# Fitting a nanobody to a helix and loop of a ComEA protein

How does a binder grip a surface whose side chains offer few polar handles? The site here lies on a ComEA family DNA-binding protein from Wohlfahrtiimonas, where short helices flank a loop of valine, proline, glycine and isoleucine. Hydrophobic groups need close-fitting partners, while any polar group buried against them must make up for the water it loses.

The target sequence: MKIIKIATFLLATLGFISTASALNINTADAPTLSAELKGIGMTKAEAIVSFRTEHGPFSEPNDLIAVPGIGPKIIEMIQDQITFEDTNTAVSEPAQ

The starting binder, a 112-residue nanobody: EVQLVESGGGLVQAGGSLRLSCVASGIDISNDQLAWYRQPPGNERDWVATIDLDLTAYADSVKGRFTVSRDNAKNTLYLQMNSLEPEDTATYYCWDYDNDIWGQGTLVTVSS

Folding the sequences together gives this model.
Amino acid sequence: MKIIKIATFLLATLGFISTASALNINTADAPTLSAELKGIGMTKAEAIVSFRTEHGPFSEPNDLIAVPGIGPKIIEMIQDQITFEDTNTAVSEPAQ
Amino acid sequence: EVQLVESGGGLVQAGGSLRLSCVASGIDISNDQLAWYRQPPGNERDWVATIDLDLTAYADSVKGRFTVSRDNAKNTLYLQMNSLEPEDTATYYCWDYDNDIWGQGTLVTVSS
């Protein structure tokens, strides 16, 4: 007897998926970027927003060197704080 | 007399290749964030590619076709452009972010 239940009954997403929401670098506004990201002041945050508006979204952390003044050191500091797609799906069940 | 001088532009047929050079004088670009931008006729300047240390990034429109590189011994930034399309027609500029210096530009014309 092997009823393989999909983890659809794991409601851990509510309290167990820490809402340590990574900041979506492609949608967050400049004030949010500057408040949340170490090494990113308002000038760099505005440059991020301007760049993605003119040239399209970023796909991976290293793409950020395209923004003037964002280099490997800054990327290393922030890469664990950002995402390139929305990750805060409001689902009661894990979808992985 | 700090300057960046681009060269290697010209007229090329679609599908062809060009290699642009940007030679720096009066500064050492070895550790600088360097970029290529292009300005199509009648349009705003667009980002093409960046190199910082060993990291590179490319605009989606040029990924897989263009390669940015640097020769620190020659104090020179390169852009290898392959599989050129008419939409690549532009004046290409190199930029040193750390020193805030632009080159004068080199014109690339891609004919169909």

Numbering runs sequentially along each chain and follows no antibody scheme. Every structure and binding effect described here is a computed prediction, not a measurement.

At the start, the binder's Gln33, in CDR1, hydrogen-bonds to the backbone of target Ile65, Gly69 and Ile70. CDR2 lies against target Asn62, Asp63, Ile65 and Pro72, and CDR3 against Pro68 and Gly69. Framework Trp47 covers target Phe51 and Ala66. Each mutant is built on the best design so far, the incumbent, and compared with it.

## Asp52→Asn/Leu55→Ala/Ala57→Met

What happens when CDR2 loses a charge and shifts its bulk? The mutant scores far below the incumbent. In the starting design, Asp52 touches target Pro72, Leu55 spans Asn62, Ile65 and Pro72, and Ala57 sits against Asp63 and Ile65. Alanine may leave a gap and methionine may crowd the helix, but the mutant has no reliable pose to inspect.

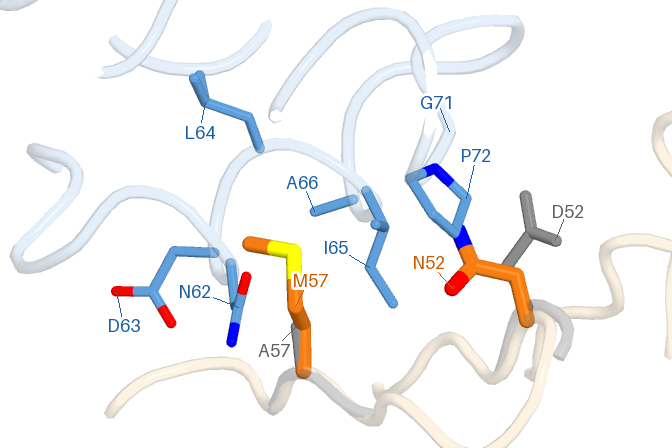
Ala57→Met and Asp52→Asn are laid onto the earlier pose near target Asp63, Ile65 and Pro72, with old side chains gray, new ones orange and target residues blue. Each close-up shows one of several predicted models, with close polar atoms joined by dashes; the text counts only contacts that most of the models share.

## Ile51→Lys/Leu53→Phe/Trp95→Ile

How does the binder take a new charge and a relocated aromatic ring? Computed binding drops sharply. Ile51 of CDR2 only grazes target Ile65, whereas Leu53 rests on Pro72 and Trp95 of CDR3 on Pro68. Flat rings suit proline, so losing the tryptophan is one plausible cost, though no dependable pose emerges to separate the replacements.

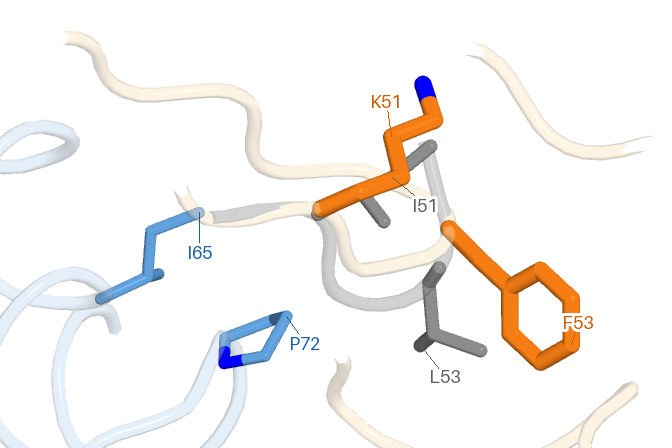
Leu53→Phe and Ile51→Lys are overlaid on the earlier pose beside target Ile65 and Pro72.

## Leu53→Ile/Leu55→Pro

Can CDR2 trade two leucines for other nonpolar residues? This pair scores well below the incumbent. Both leucines touch target Pro72, and Leu55 also reaches Asn62 and Ile65. Proline shortens that reach and constrains the backbone, which may be why the model cannot settle on a placement.

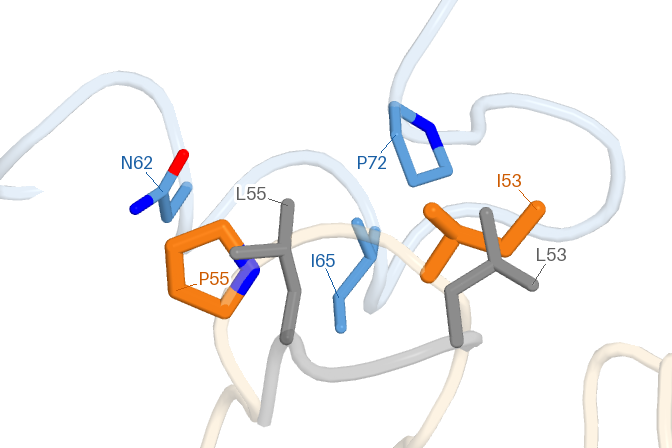
Leu55→Pro and Leu53→Ile are superimposed on the earlier pose near target Asn62, Ile65 and Pro72.

## Leu55→Gly/Ala57→Pro

What about making CDR2 looser at one point and stiffer at another? Computed binding falls a long way, and the pose becomes uncertain. Glycine removes the side chain covering target Asn62, Ile65 and Pro72, while proline could distort the backbone beside Asp63. Either might be responsible.

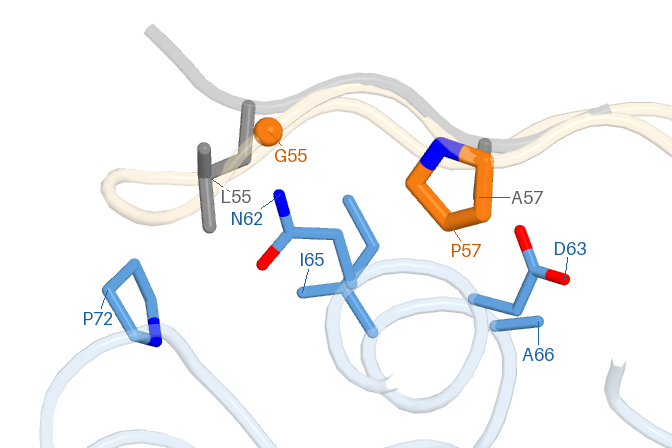
Leu55→Gly and Ala57→Pro are placed on the earlier pose by target Asn62, Asp63, Ile65 and Pro72.

## Asp28→Thr/Asp52→Ala

What does removing two negative charges do? Computed binding goes up, and this mutant becomes the incumbent. Position 28, in CDR1, makes no lasting contact either way. Ala52 keeps the aspartate's contact with target Pro72 and adds Ile65. Nearby, the binder's Gln33 gains a hydrogen bond to the backbone of target Val67, and its Thr50 now meets Ala66.

A methyl group is easier to bury against nonpolar residues than a carboxylate, so Ala52 is the likelier contributor, although it is not tested alone.

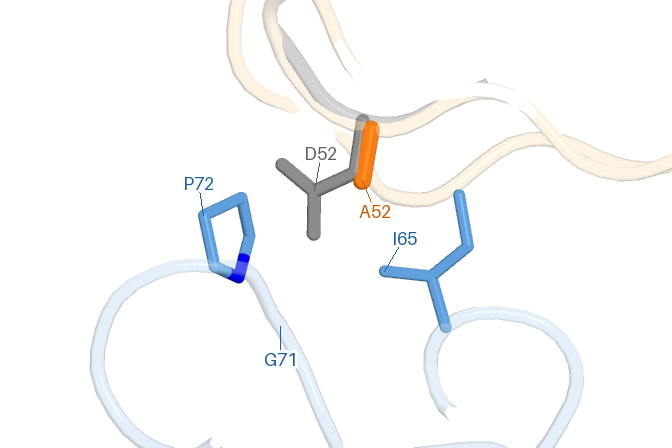
Asp52→Ala is shown with target Ile65, Gly71 and Pro72.

## Leu53→Gly/Leu55→Phe

How does CDR2 fare with one leucine stripped away and the other enlarged? It leaves the mutant scoring far below the incumbent. Glycine gives up packing on target Pro72, and a rigid ring may not fit where Leu55 meets Asn62, Ile65 and Pro72. Without a trustworthy pose, both explanations stay open.

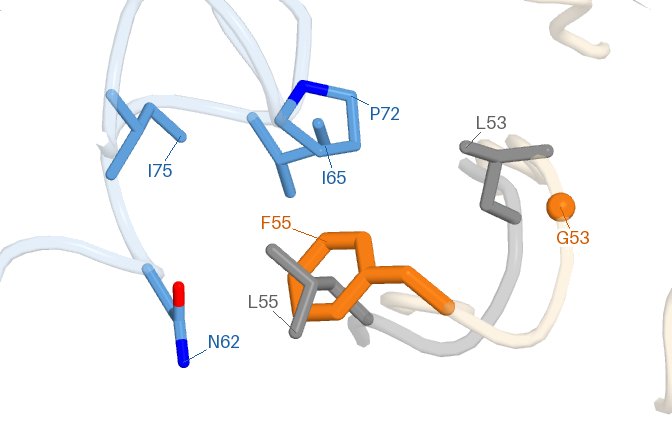
Leu55→Phe and Leu53→Gly appear beside target Asn62, Ile65, Pro72 and Ile75.

## Leu53→Ile

Does moving a single methyl branch matter? The mutant scores above the incumbent and takes its place. Ile53 rests on target Pro72 just as leucine does, and the visible change comes in CDR3. There Tyr97 leaves target Gly69, settles against Ala66 and Val67, and hydrogen-bonds to the Ala66 backbone.

The binder may be seated a little differently. The result also casts suspicion on proline in the earlier Leu53→Ile/Leu55→Pro pair, though that had a different parent.

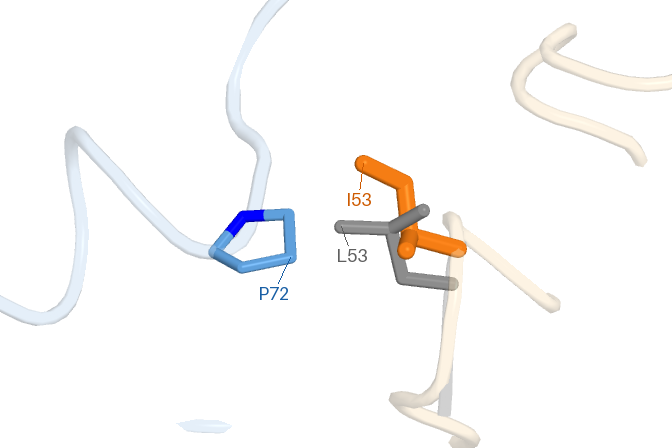
Leu53→Ile is drawn next to target Pro72.

## Leu55→Ile/Thr56→His/Tyr97→Ala

What follows from altering CDR2 while trimming CDR3? Computed binding goes down steeply, with no convincing pose. Alanine cannot reproduce Tyr97's hydrogen bond or its spread across target Ala66, Val67 and Pro68. Isoleucine also reshapes the well-connected position 55, and histidine enlarges a residue that only brushes target Asn62 and Ile65. The blame cannot be divided.

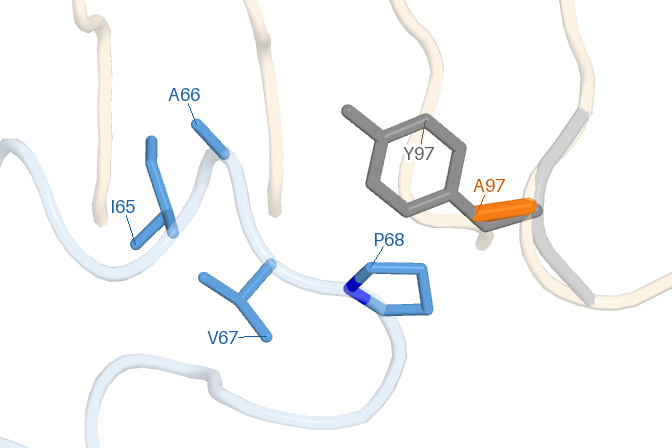
Tyr97→Ala is laid onto the earlier pose alongside target Ile65, Ala66, Val67 and Pro68.

## Tyr97→Pro

Can proline stand in for the CDR3 tyrosine? This replacement alone puts the score far below the incumbent's, and the binder loses its well-defined placement. Proline lacks the reach of Tyr97 toward target Ala66, Val67 and Pro68. It also has no backbone NH and may bend CDR3 out of shape.

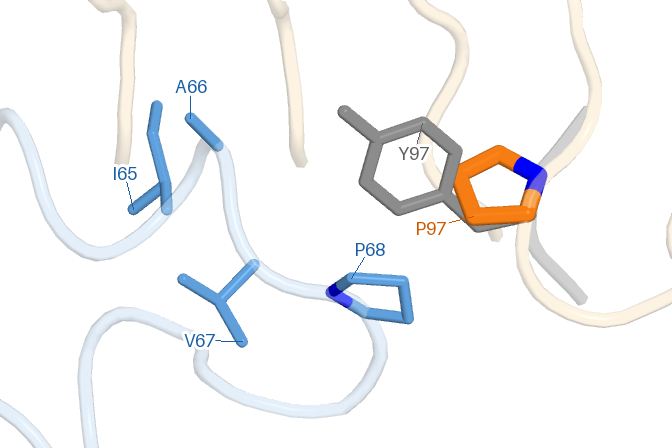
Tyr97→Pro is overlaid on the earlier pose near target Ala66, Val67 and Pro68.

## Ala52→Asn/Thr56→Ser/Tyr97→Phe

What is the effect of an added amide and two small trims? Computed binding is much lower. Phe97, lacking a hydroxyl, loses the bond to target Ala66 and lies on Pro68 and Gly69. The incumbent's hydrogen bond between framework Asp46 and target His55 also disappears, while Ser56 remains marginal.

Asn52 touches target Ile65 and Pro72, where the incumbent's alanine now touches only Ile65. That extra contact need not help, since it puts a polar group against hydrocarbon.

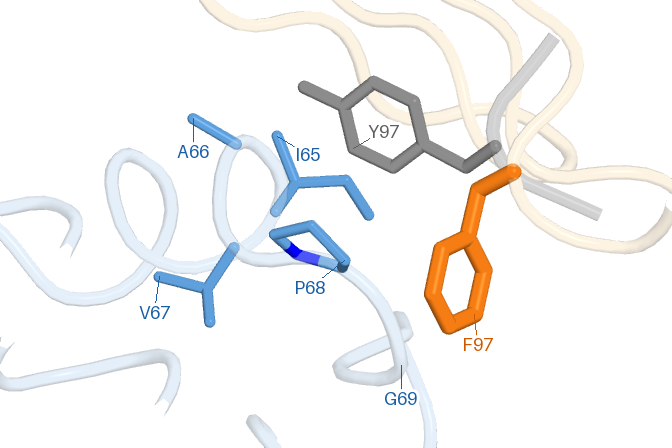
Tyr97→Phe is shown against target Ala66, Val67, Pro68 and Gly69.

## Tyr58→His/Tyr97→Lys

How do histidine and lysine serve in place of two tyrosines? The mutant lands far below the incumbent, and its position on the target is unresolved. Tyr58 of CDR2 has no steady target contact, so position 97 is the more obvious suspect. Lysine brings a charge to the nonpolar Ala66, Val67 and Pro68 of the target, which offer no salt bridge.

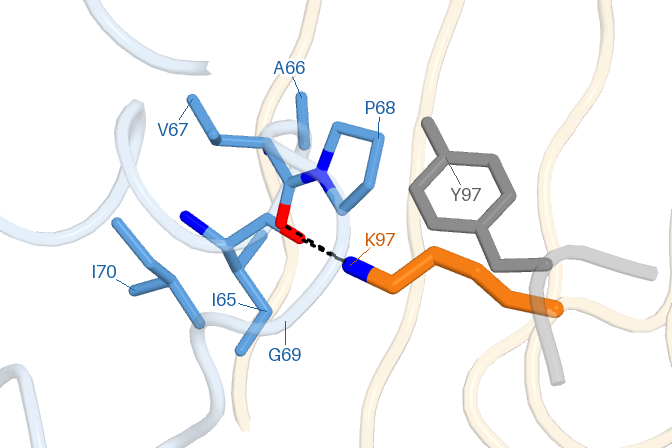
Tyr97→Lys is pictured with the target stretch from Ile65 to Ile70.

## Gln33→Lys/Ile53→Met/Leu55→Arg

What do three longer side chains, two of them positive, bring? Computed binding declines heavily. Lys33 keeps glutamine's bonds to the backbone of target Ile65, Val67 and Ile70, but loses the Gly69 bond and the Pro68 contact. Lysine can only donate hydrogen bonds, whereas glutamine can also accept them.

Met53 stays on target Pro72, and Arg55 adds a hydrogen bond to Asn62 and packing on Ile75. However, the binder's Asp46 loses target His55, Ala57 loses Ile65, and Tyr97 loses Val67. The new contacts seem not to repay those losses and the cost of burying charge.

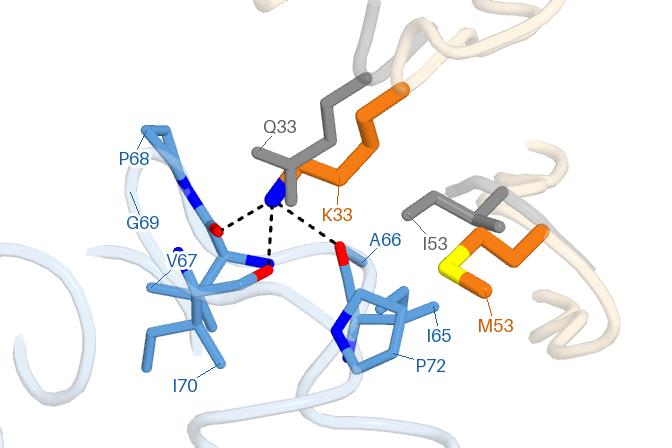
Gln33→Lys and Ile53→Met are shown with target Ile65 through Ile70 and Pro72.

## Ala52→Thr

How does this CDR2 position respond to a slightly larger residue? The score falls far below the incumbent's, and no reliable pose remains. Ala52 sits against target Ile65. Threonine adds a hydroxyl and branches right next to the backbone. Since the starting aspartate does allow a pose, that branching may matter more than polarity alone.

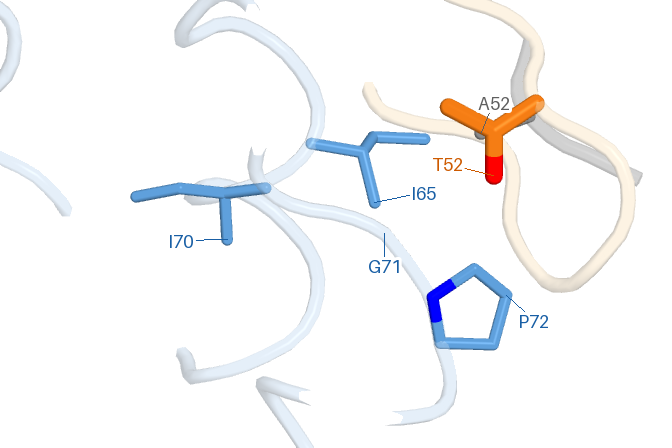
Ala52→Thr is set onto the earlier pose among target Ile65, Ile70, Gly71 and Pro72.

## Leu34→Val/Ile53→Gly/Tyr97→Met

What comes of lightening a residue in each CDR? Computed binding rises, making this the new incumbent. Position 34 stays out of steady contact, Gly53 only skims target Pro72, and Met97 keeps Pro68 while giving up tyrosine's hydrogen bond and packing on Ala66 and Val67.

These thinner contacts do not explain the gain. Flexible, nonpolar methionine may suit the proline, or the other replacements may relax the loops, but none is isolated. Evidently, neither the tyrosine's bond nor a side chain at 53 is essential.

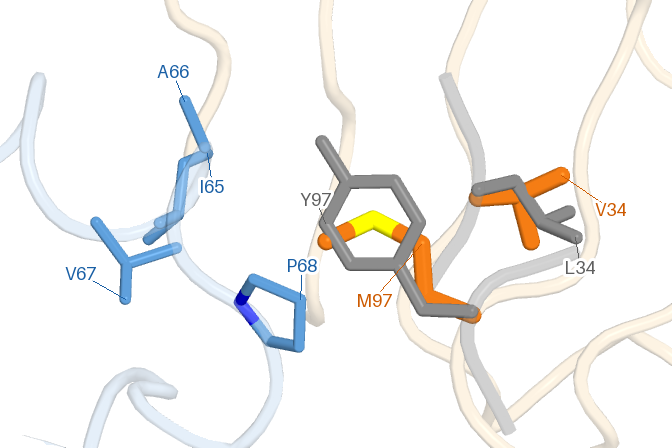
Tyr97→Met and Leu34→Val are drawn with target Ile65, Ala66, Val67 and Pro68.

## Ile51→Tyr

Does an aromatic ring at this CDR2 position change anything? The mutant scores about level with the incumbent, which stays. Tyrosine, like isoleucine, only grazes target Ile65, and a new contact between the binder's Met97 and target Ala66 brings no clear benefit. Position 51 appears to contribute little directly.

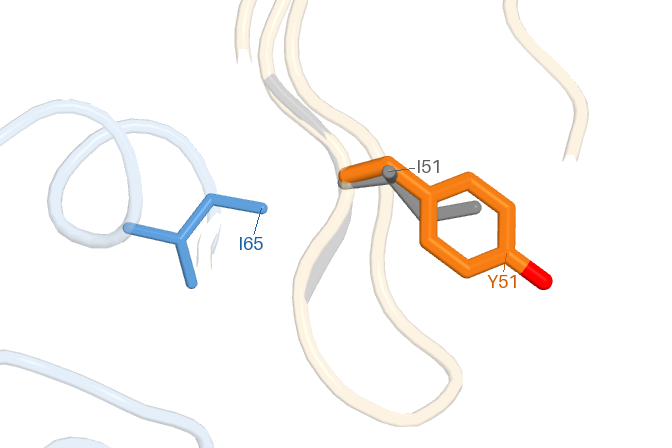
Ile51→Tyr is seen beside target Ile65.

## Val34→Leu/Leu55→Arg/Met97→Tyr

What if two earlier residues return, together with an arginine in CDR2? Computed binding goes down by a wide margin. Leu34 makes no steady contact, and Tyr97 lies on target Pro68 and Gly69 without regaining its hydrogen bond. Arg55 keeps target Asn62 and Ile65 but trades Pro72 for Ile75. The binder's Ala52 picks up Pro72, while its Ala57 loses Asp63.

A charge on this largely nonpolar patch is a plausible liability, though the reversions could also contribute.

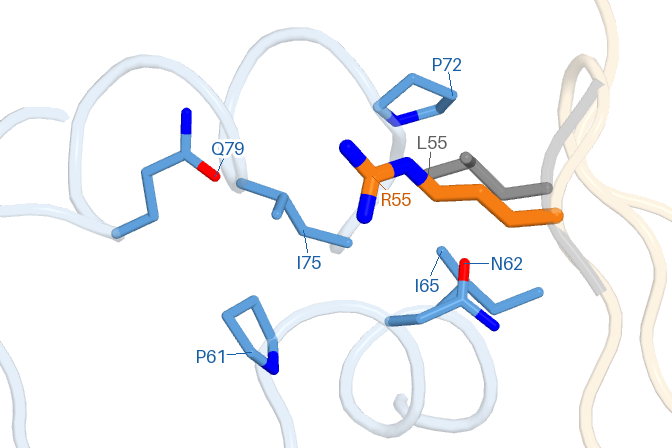
Leu55→Arg is shown among target Asn62, Ile65, Pro72 and Ile75.

## What this target wants from a binder

The best design carries Asp28→Thr/Leu34→Val/Asp52→Ala/Leu53→Gly/Tyr97→Met. It scores far above the starting nanobody, and its interface is predicted with confidence.

Its sequence: EVQLVESGGGLVQAGGSLRLSCVASGITISNDQVAWYRQPPGNERDWVATIAGDLTAYADSVKGRFTVSRDNAKNTLYLQMNSLEPEDTATYYCWDMDNDIWGQGTLVTVSS

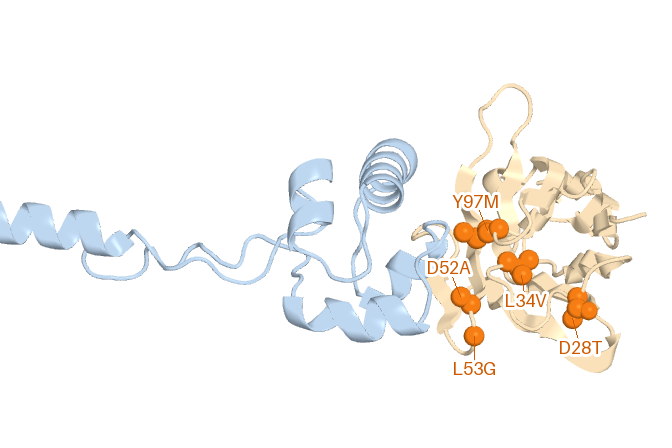
The whole final complex shows the target in pale blue, the binder in pale orange and the side chains that differ from the start as orange spheres.

The predictions favor a mostly nonpolar binding face with well-placed hydrogen bonds. The binder's Gln33 supplies an amide to the backbone of target Ile65, Val67, Gly69 and Ile70. In the framework, Asp46 bonds to target His55, and Trp47 covers Phe51, His55 and Ala66.

In CDR2, the models favor compact residues around target Ile65: Thr50, Ala52 and Ala57. Leu55 bridges target Asn62, Ile65 and Pro72, and every mutant replacing it scores far lower, although each carries other replacements too. Position 53 is more permissive, with isoleucine and glycine both appearing in improved designs. In CDR3, target Pro68 is best served by Trp95 and a sizeable, uncharged residue at 97, methionine or tyrosine depending on the surrounding sequence.

The clearest things to avoid are threonine at binder position 52 and proline at 97, each of which sharply lowers computed binding alone. With less certainty, the predictions also disfavor proline in CDR2 and positive charge at 33, 55 or 97, even where it adds contacts.